Editing a minibinder against a Haloarchaeobius regulator

A tyrosine on one of the target's helices is the landmark of this site, with the binder's first and second helices both resting against it. The target is a predicted transcriptional regulator from Haloarchaeobius, possibly a single domain of it, and the binder is a helical protein of 64 residues.

Target sequence: MASQRDADGEPFRVRLESADEFYQRIDGGTADALSVRSEAELARLFAPANVRLLRELGSDEPTTVADLAGVLDRDEDEIADALNVLERFGLVRVDPDENGRVERAAVRYDSVEISIPLE

Starting binder sequence: PIPPEARRALRRIAELAGSNSRLARIAARSLRFHVEDVEDEDDREELRRQVKAGEREIDRALRR

Predicted starting complex, target first:
Amino acid sequence: MASQRDADGEPFRVRLESADEFYQRIDGGTADALSVRSEAELARLFAPANVRLLRELGSDEPTTVADLAGVLDRDEDEIADALNVLERFGLVRVDPDENGRVERAAVRYDSVEISIPLE
Amino acid sequence: PIPPEARRALRRIAELAGSNSRLARIAARSLRFHVEDVEDEDDREELRRQVKAGEREIDRALRR
């Protein structure tokens, strides 16, 4: 019965690691971080535009794509595409409109922790 | 055939889904991205199918 408590306040954890490192970690029972396989994926996920988008989002009240586009001075379609990517990685939740397009979004976490093992 | 380490990861994810669906979802998401590390095309596609099936099961459990 700790599932809601375990989710609250936890950062979104991302770990840069090889496939072998990921498999060893899962086999050892540690599964608390999204594993990304390359520096390019990490850089794409946390490019400055995406970081600014995440910081504009609310965790309690979803923010509309229209509001985000206005605040960030970005195209709505670009915002919607970025939100779909972030949703695939588990950083945000998205709410569609009646046509299935992303209408609003919220972050799932209060903070992000990135681990890049150097050894 | 699917690499042994990937089969073990799928098993671990299924075990996690029984006790902590959030962690299982994170692990499944991670495995989905590591599918691209499998060089053999047929094995890669089979692993992708199995990961998607596991993700659907986890998502069903989370929506309940």

Every structure here is modelled, and every verdict on binding is a prediction drawn from those models, with nothing measured. Each mutant is compared with the parent sequence, the best design up to that point. Residues belong to the binder unless marked as the target's.

1. Aspartate in place of Ser30, with tyrosine in place of Asp37, may render the binder far less potent than the parent sequence, by prediction. Ser30 lies against target Phe22 and hydrogen-bonds to the backbone of target Ser35, while Asp37 forms a salt bridge with target Arg37. The mutant has no reliable placement. Burying a charge and removing the bridge could each contribute.

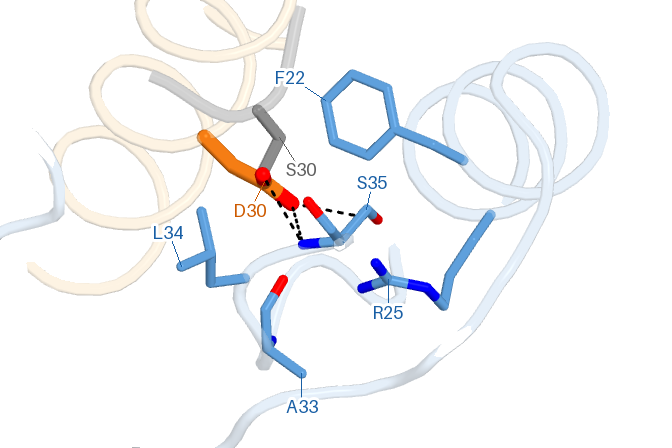
Aspartate in place of Ser30, with the old side chain gray, the new one orange, and target residues including Phe22 and Ser35 blue. Only one of the repeated predictions is pictured each time, with dashes for its possible hydrogen bonds; the text goes by what most predictions agree on, which may be fewer bonds.

2. It seems from the model that the mutant with phenylalanine in place of Leu16, valine in place of Ile26 and tyrosine in place of Leu47 binds less strongly than the parent sequence. Ile26 rests on target Ala33, whereas Leu16 and Leu47 only graze target Ala31 and Tyr23, respectively. The new complex is too uncertain to show which edit matters.

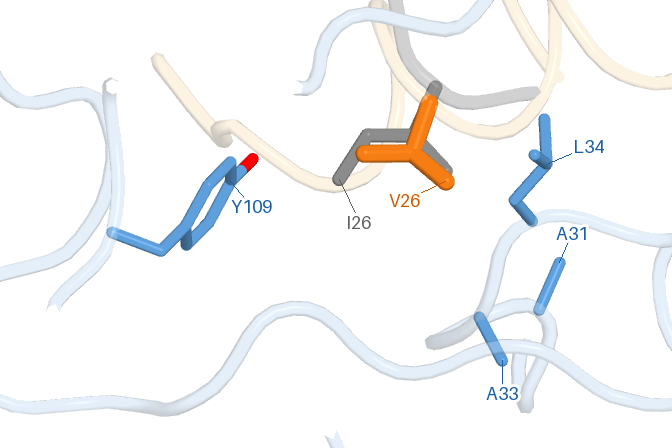
Valine in place of Ile26, near target Ala31, Ala33 and Leu34.

3. In this binder, glutamate in place of Ala6 plus serine in place of Ile26 reduces predicted binding. The original side chains meet target Tyr23 and Ala33, respectively. The mutant finds no convincing pose, perhaps because both edits put polar groups at nonpolar contacts.

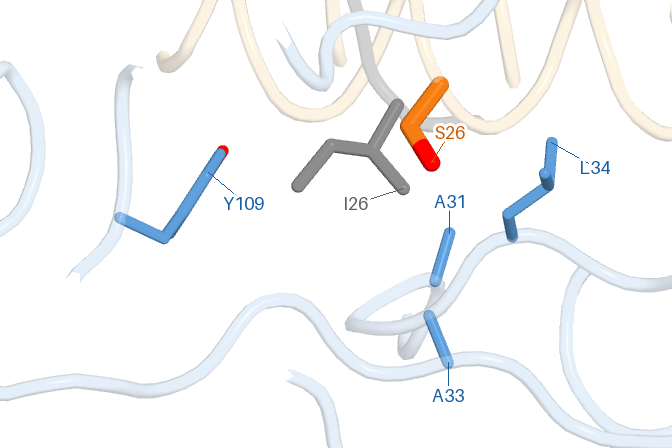
Serine in place of Ile26, near target Ala33, Leu34 and Tyr109.

4. Against the target, histidine in place of Asn20 makes for an essentially unchanged binder in the prediction. This loop asparagine only brushes target Asp6, and histidine finds no lasting partner. Leu23 picks up a contact with target Ala31 without evident benefit, and the parent sequence stays.

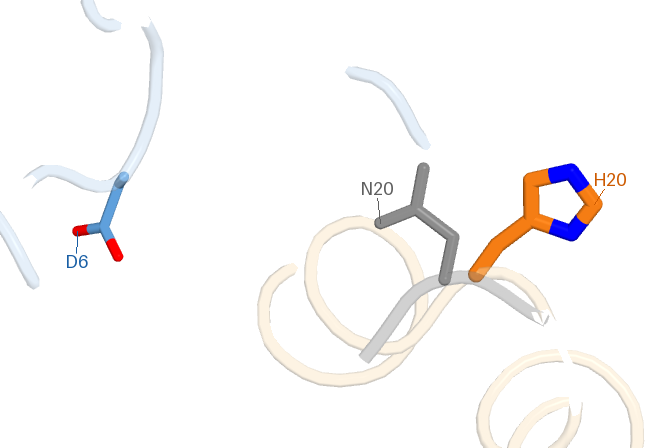
Histidine in place of Asn20, with target Asp6.

5. Glutamine in place of Ser30, with tryptophan in place of Arg32, is likely a large setback for computed binding. Arg32 hydrogen-bonds to the backbone of target Arg88 despite their like charges, and Ser30 sits between target Phe22 and Ser35. No dependable complex emerges. Glutamine may be too long for the serine's space, though the bulky tryptophan could also be responsible.

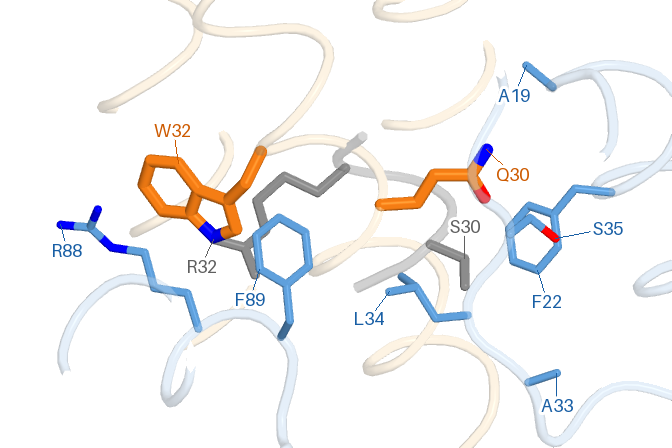
Glutamine in place of Ser30 and tryptophan in place of Arg32, with target Phe22, Ser35, Arg88 and Phe89.

6. Provided leucine stands in place of Phe33, the binder's hold on the target is expected to tighten. Phenylalanine touches target Leu34 and Phe89. Leucine keeps both and adds target Val36, although His34 loses touch with target Ala19. The smaller side chain may fit more easily beside the target's strand. This mutant becomes the parent sequence.

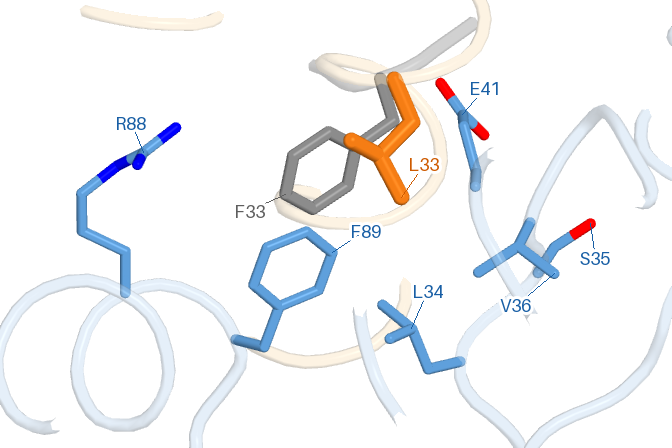
Leucine in place of Phe33, with target Leu34, Val36 and Phe89.

7. Asparagine in place of Arg22, with arginine in place of Asp37, may render the binder less potent, according to the model. Position 22 has no stable contact before or after. The new arginine still touches target Arg37, but a salt bridge has become a meeting of positive charges, which plausibly explains the decline.

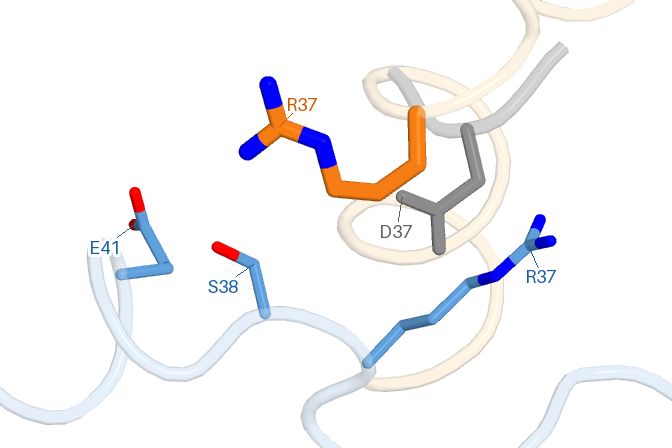
Arginine in place of Asp37, with the old binder laid onto the new pose beside target Arg37, Ser38 and Glu41.

8. It seems that the mutant with alanine in place of Ile13 binds far less strongly than the parent sequence, as computed. Ile13, on the first helix, leans against target Ile26, and with this edit alone the binder can no longer be placed with confidence. A methyl group is probably too small to maintain the hydrophobic packing here.

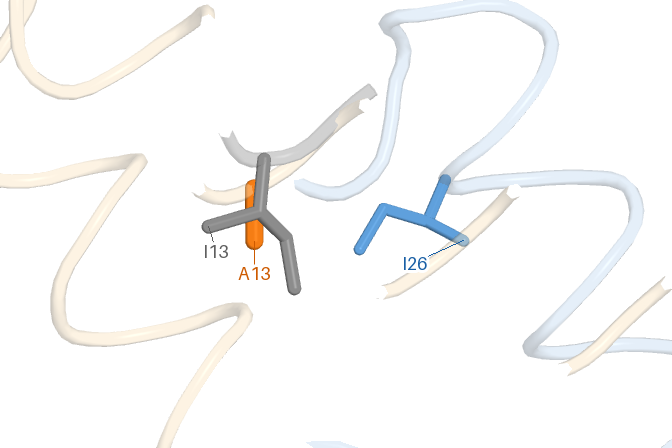
Alanine in place of Ile13, with target Ile26.

9. In this binder, histidine in place of Ile26 sharply reduces predicted binding. Isoleucine covers target Ala33, whereas histidine meets target Phe12 instead, and His34 loses its packing against target Ser35. A polar ring appears to be a poor substitute for a long aliphatic side chain. Mutants 2 and 3, which shorten this side chain alongside other edits, fit that preference.

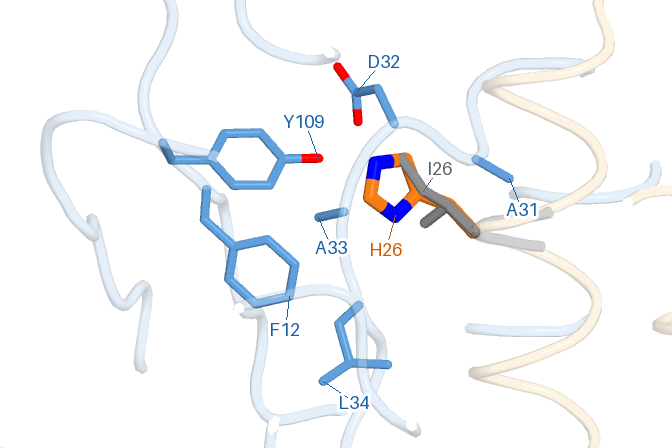
Histidine in place of Ile26, with target Phe12, Asp32 and Ala33.

10. Against the target, proline in place of Ala6 with isoleucine in place of Arg12 makes for a better predicted binder. Proline keeps the contact with target Tyr23, and isoleucine stays on target Ile26 while giving up arginine's hydrogen bond to that residue's backbone. The second helix adjusts too: binder Ile26 reaches target Asp32, and His34 gains target Ala19 and a bond to the backbone of target Ser35. Meanwhile Leu33 leaves target Leu34, and Asp37 leaves target Ala19. Nonpolar packing may suit this patch, but neither edit is tested alone. Both are carried forward.

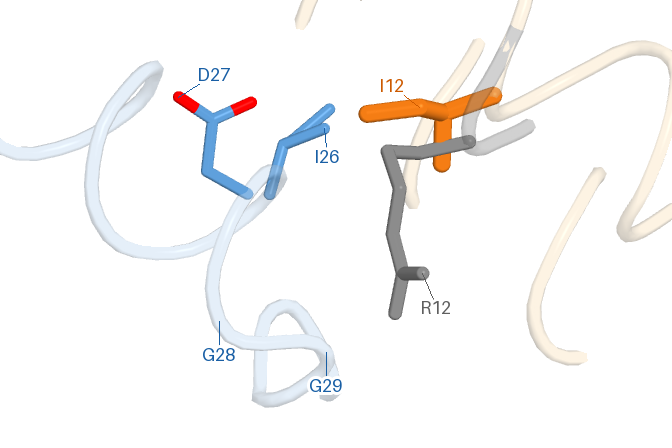
Isoleucine in place of Arg12, with target Ile26 and Asp27.

11. Serine in place of Lys52, with isoleucine in place of Leu62, is likely a wash for modelled binding. Both positions lie on the third helix and engage the target in neither version. Arg32 loses its bond to the backbone of target Arg88 at no apparent cost. The edits are not kept.

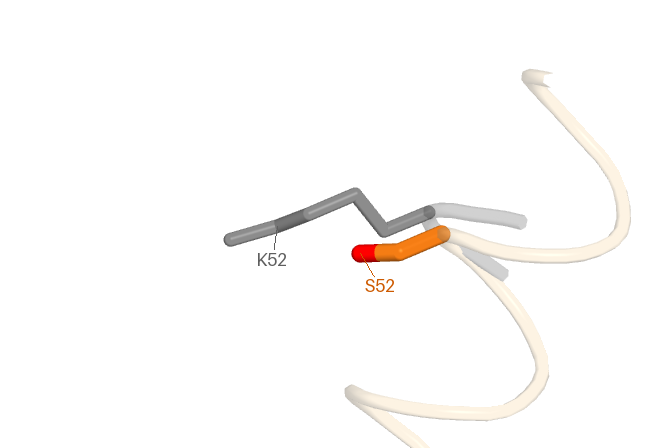
Serine in place of Lys52, with no target residue near enough to draw.

12. Provided valine stands in place of Ile13, aspartate in place of Asn20 and asparagine in place of Ser30, the binder's hold is predicted to loosen greatly. Valine hardly reaches target Ile26, and position 20 remains free. Asn30 keeps the serine's contacts, adding target Leu34 and a bond to the backbone of target Ala33. However, Leu33 loses target Val36, and His34 loses its bond to the backbone of target Ser35. The larger residue may gain contacts at its neighbours' expense, and the shorter valine may add to the cost.

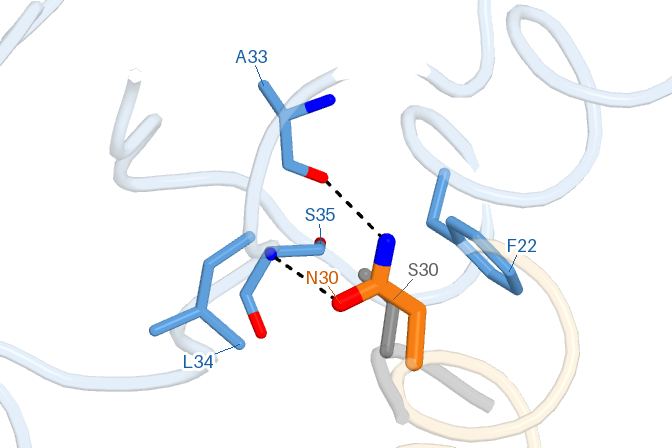
Asparagine in place of Ser30, with target Phe22, Ala33, Leu34 and Ser35.

13. Alanine in place of Glu5, with methionine in place of Arg29, may leave the binder's computed potency about equal to that of the parent sequence. Alanine still touches target Tyr23. Methionine stays against target Phe89 but lacks arginine's bond to the backbone of target Arg88, and binder Ile26 slips off target Asp32. Packing may matter more than charge at the edited positions. The parent sequence stands.

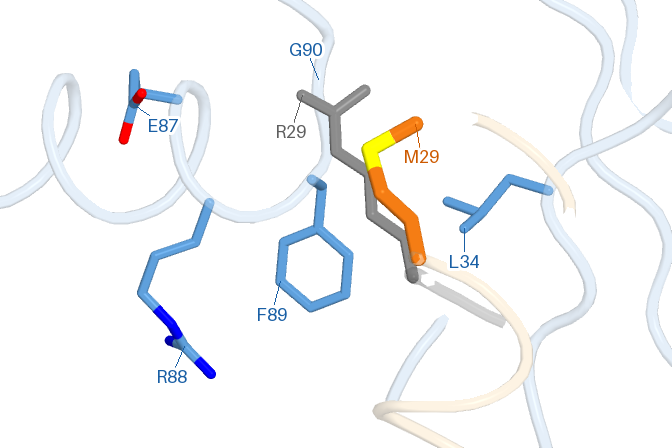
Methionine in place of Arg29, with target Arg88, Phe89 and Gly90.

14. It seems that the mutant with alanine in place of Glu5, asparagine in place of Leu33 and glutamate in place of Asp37 binds more strongly in the model. Ala5 remains on target Tyr23. Position 33 trades its packing on target Val36 and Phe89, and a backbone hydrogen bond with target Arg37, for a bond to the backbone of target Ser35. The longer Glu37 preserves the salt bridge and reaches target Ala19. These gains may outweigh losses elsewhere, as Ala9 leaves target Ile26 and His34 gives up its packing and backbone bond at target Ser35. All three edits share the credit and enter the parent sequence.

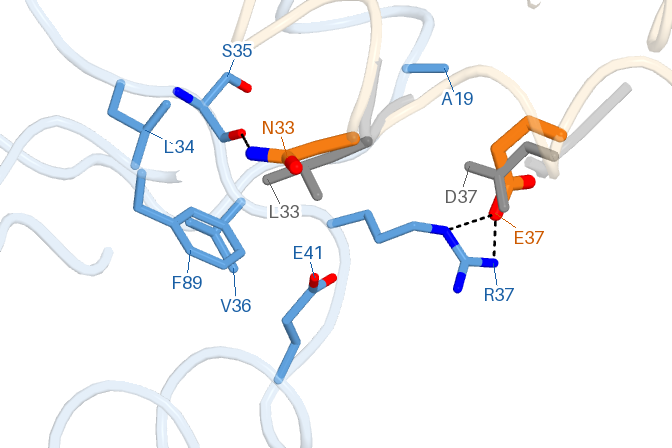
Asparagine in place of Leu33 and glutamate in place of Asp37, with target Ala19, Ser35, Val36, Arg37 and Phe89.

15. In this binder, serine in place of Pro1, tyrosine in place of Arg22 and leucine in place of Asn33 together greatly reduce predicted binding. Position 1 stays clear of the target. In this parent sequence Arg22 forms a salt bridge with target Asp6, which tyrosine loses. Leucine recovers target Val36 and Phe89 but drops the bond to target Ser35. Ala9 and Ile13 both gain contact with target Ile26, apparently too little to offset the lost polar interactions.

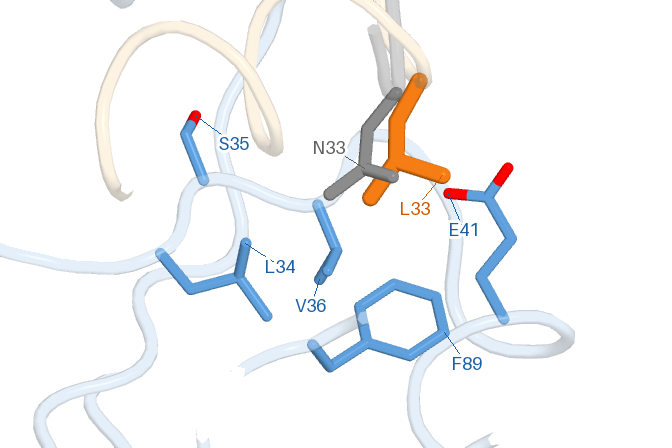
Leucine in place of Asn33, with target Ser35, Val36 and Phe89.

16. Against the target, tyrosine in place of Arg22 with proline in place of Glu36 makes for a worse predicted binder. The bridge to target Asp6 disappears again. Proline touches target Arg37 where glutamate has no regular partner, but it may strain the second helix, and Arg29 loses target Gly90. The decline is milder than in mutant 15, hinting that Tyr22 is not the whole explanation there.

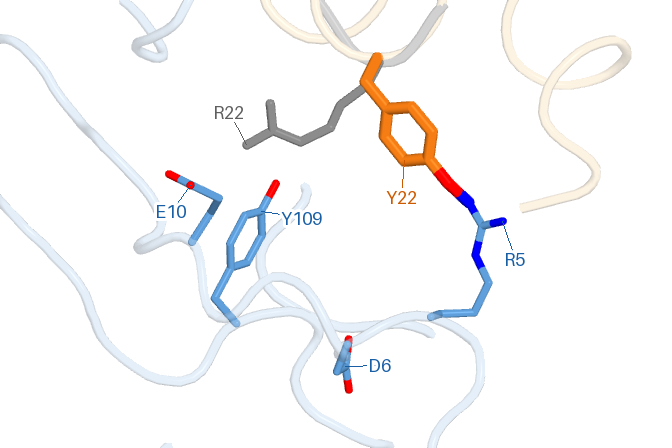
Tyrosine in place of Arg22, with target Arg5, Asp6 and Glu10.

17. Lysine in place of Leu23, with isoleucine in place of Leu62, is likely a major setback for modelled binding. Leu23 rests against target Asp32, while lysine only skims target Ala31 and Asp32 and forms no salt bridge. Glu37 shifts its packing from target Ala19 to target Arg37. Ile62 makes no lasting contact and is tolerated in mutant 11, so lysine is the likelier cause.

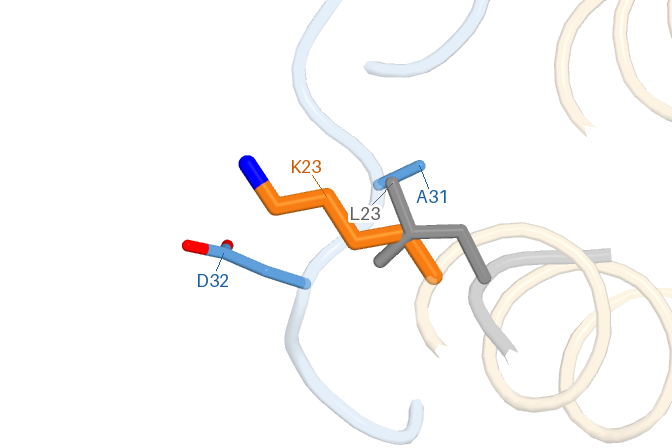
Lysine in place of Leu23, with target Ala31 and Asp32.

The best design is mutant 14, predicted to bind far better than the start. It differs from the start in carrying Ala5, Pro6, Ile12, Asn33 and Glu37.

Final binder sequence: PIPPAPRRALRIIAELAGSNSRLARIAARSLRNHVEEVEDEDDREELRRQVKAGEREIDRALRR

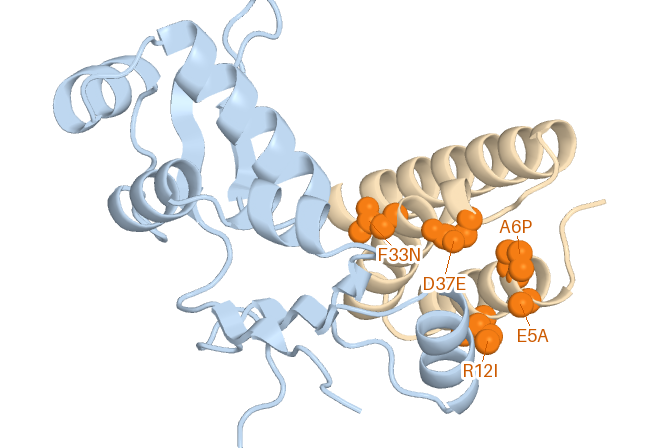
The whole final complex, with the target pale blue, the binder pale orange and the side chains that differ from the start as orange spheres.

The predictions favor a binder whose first helix presents a nonpolar face to target Tyr23 and Ile26, with compact residues at positions 5, 6 and 9 and isoleucines at 12 and 13. On the second helix, they favor aliphatic Leu23 and Ile26 over target Asp32 and Ala33. Leu31, never edited, lies against target Phe22 and Tyr23.

At the centre, the favored design surrounds target Ser35 with hydrogen bonds from a small Ser30, from Asn33 and from His34. Salt bridges flank this cluster, joining Arg22 to target Asp6 and an acid at position 37 to target Arg37. Positions 20, 29, 52 and 62 appear more tolerant.

The clearest things to avoid in these models are alanine at position 13 and histidine at 26. On the less direct evidence of combined edits, the predictions also disfavor larger residues at 30, lysine at 23, proline within the second helix and the loss of either salt bridge.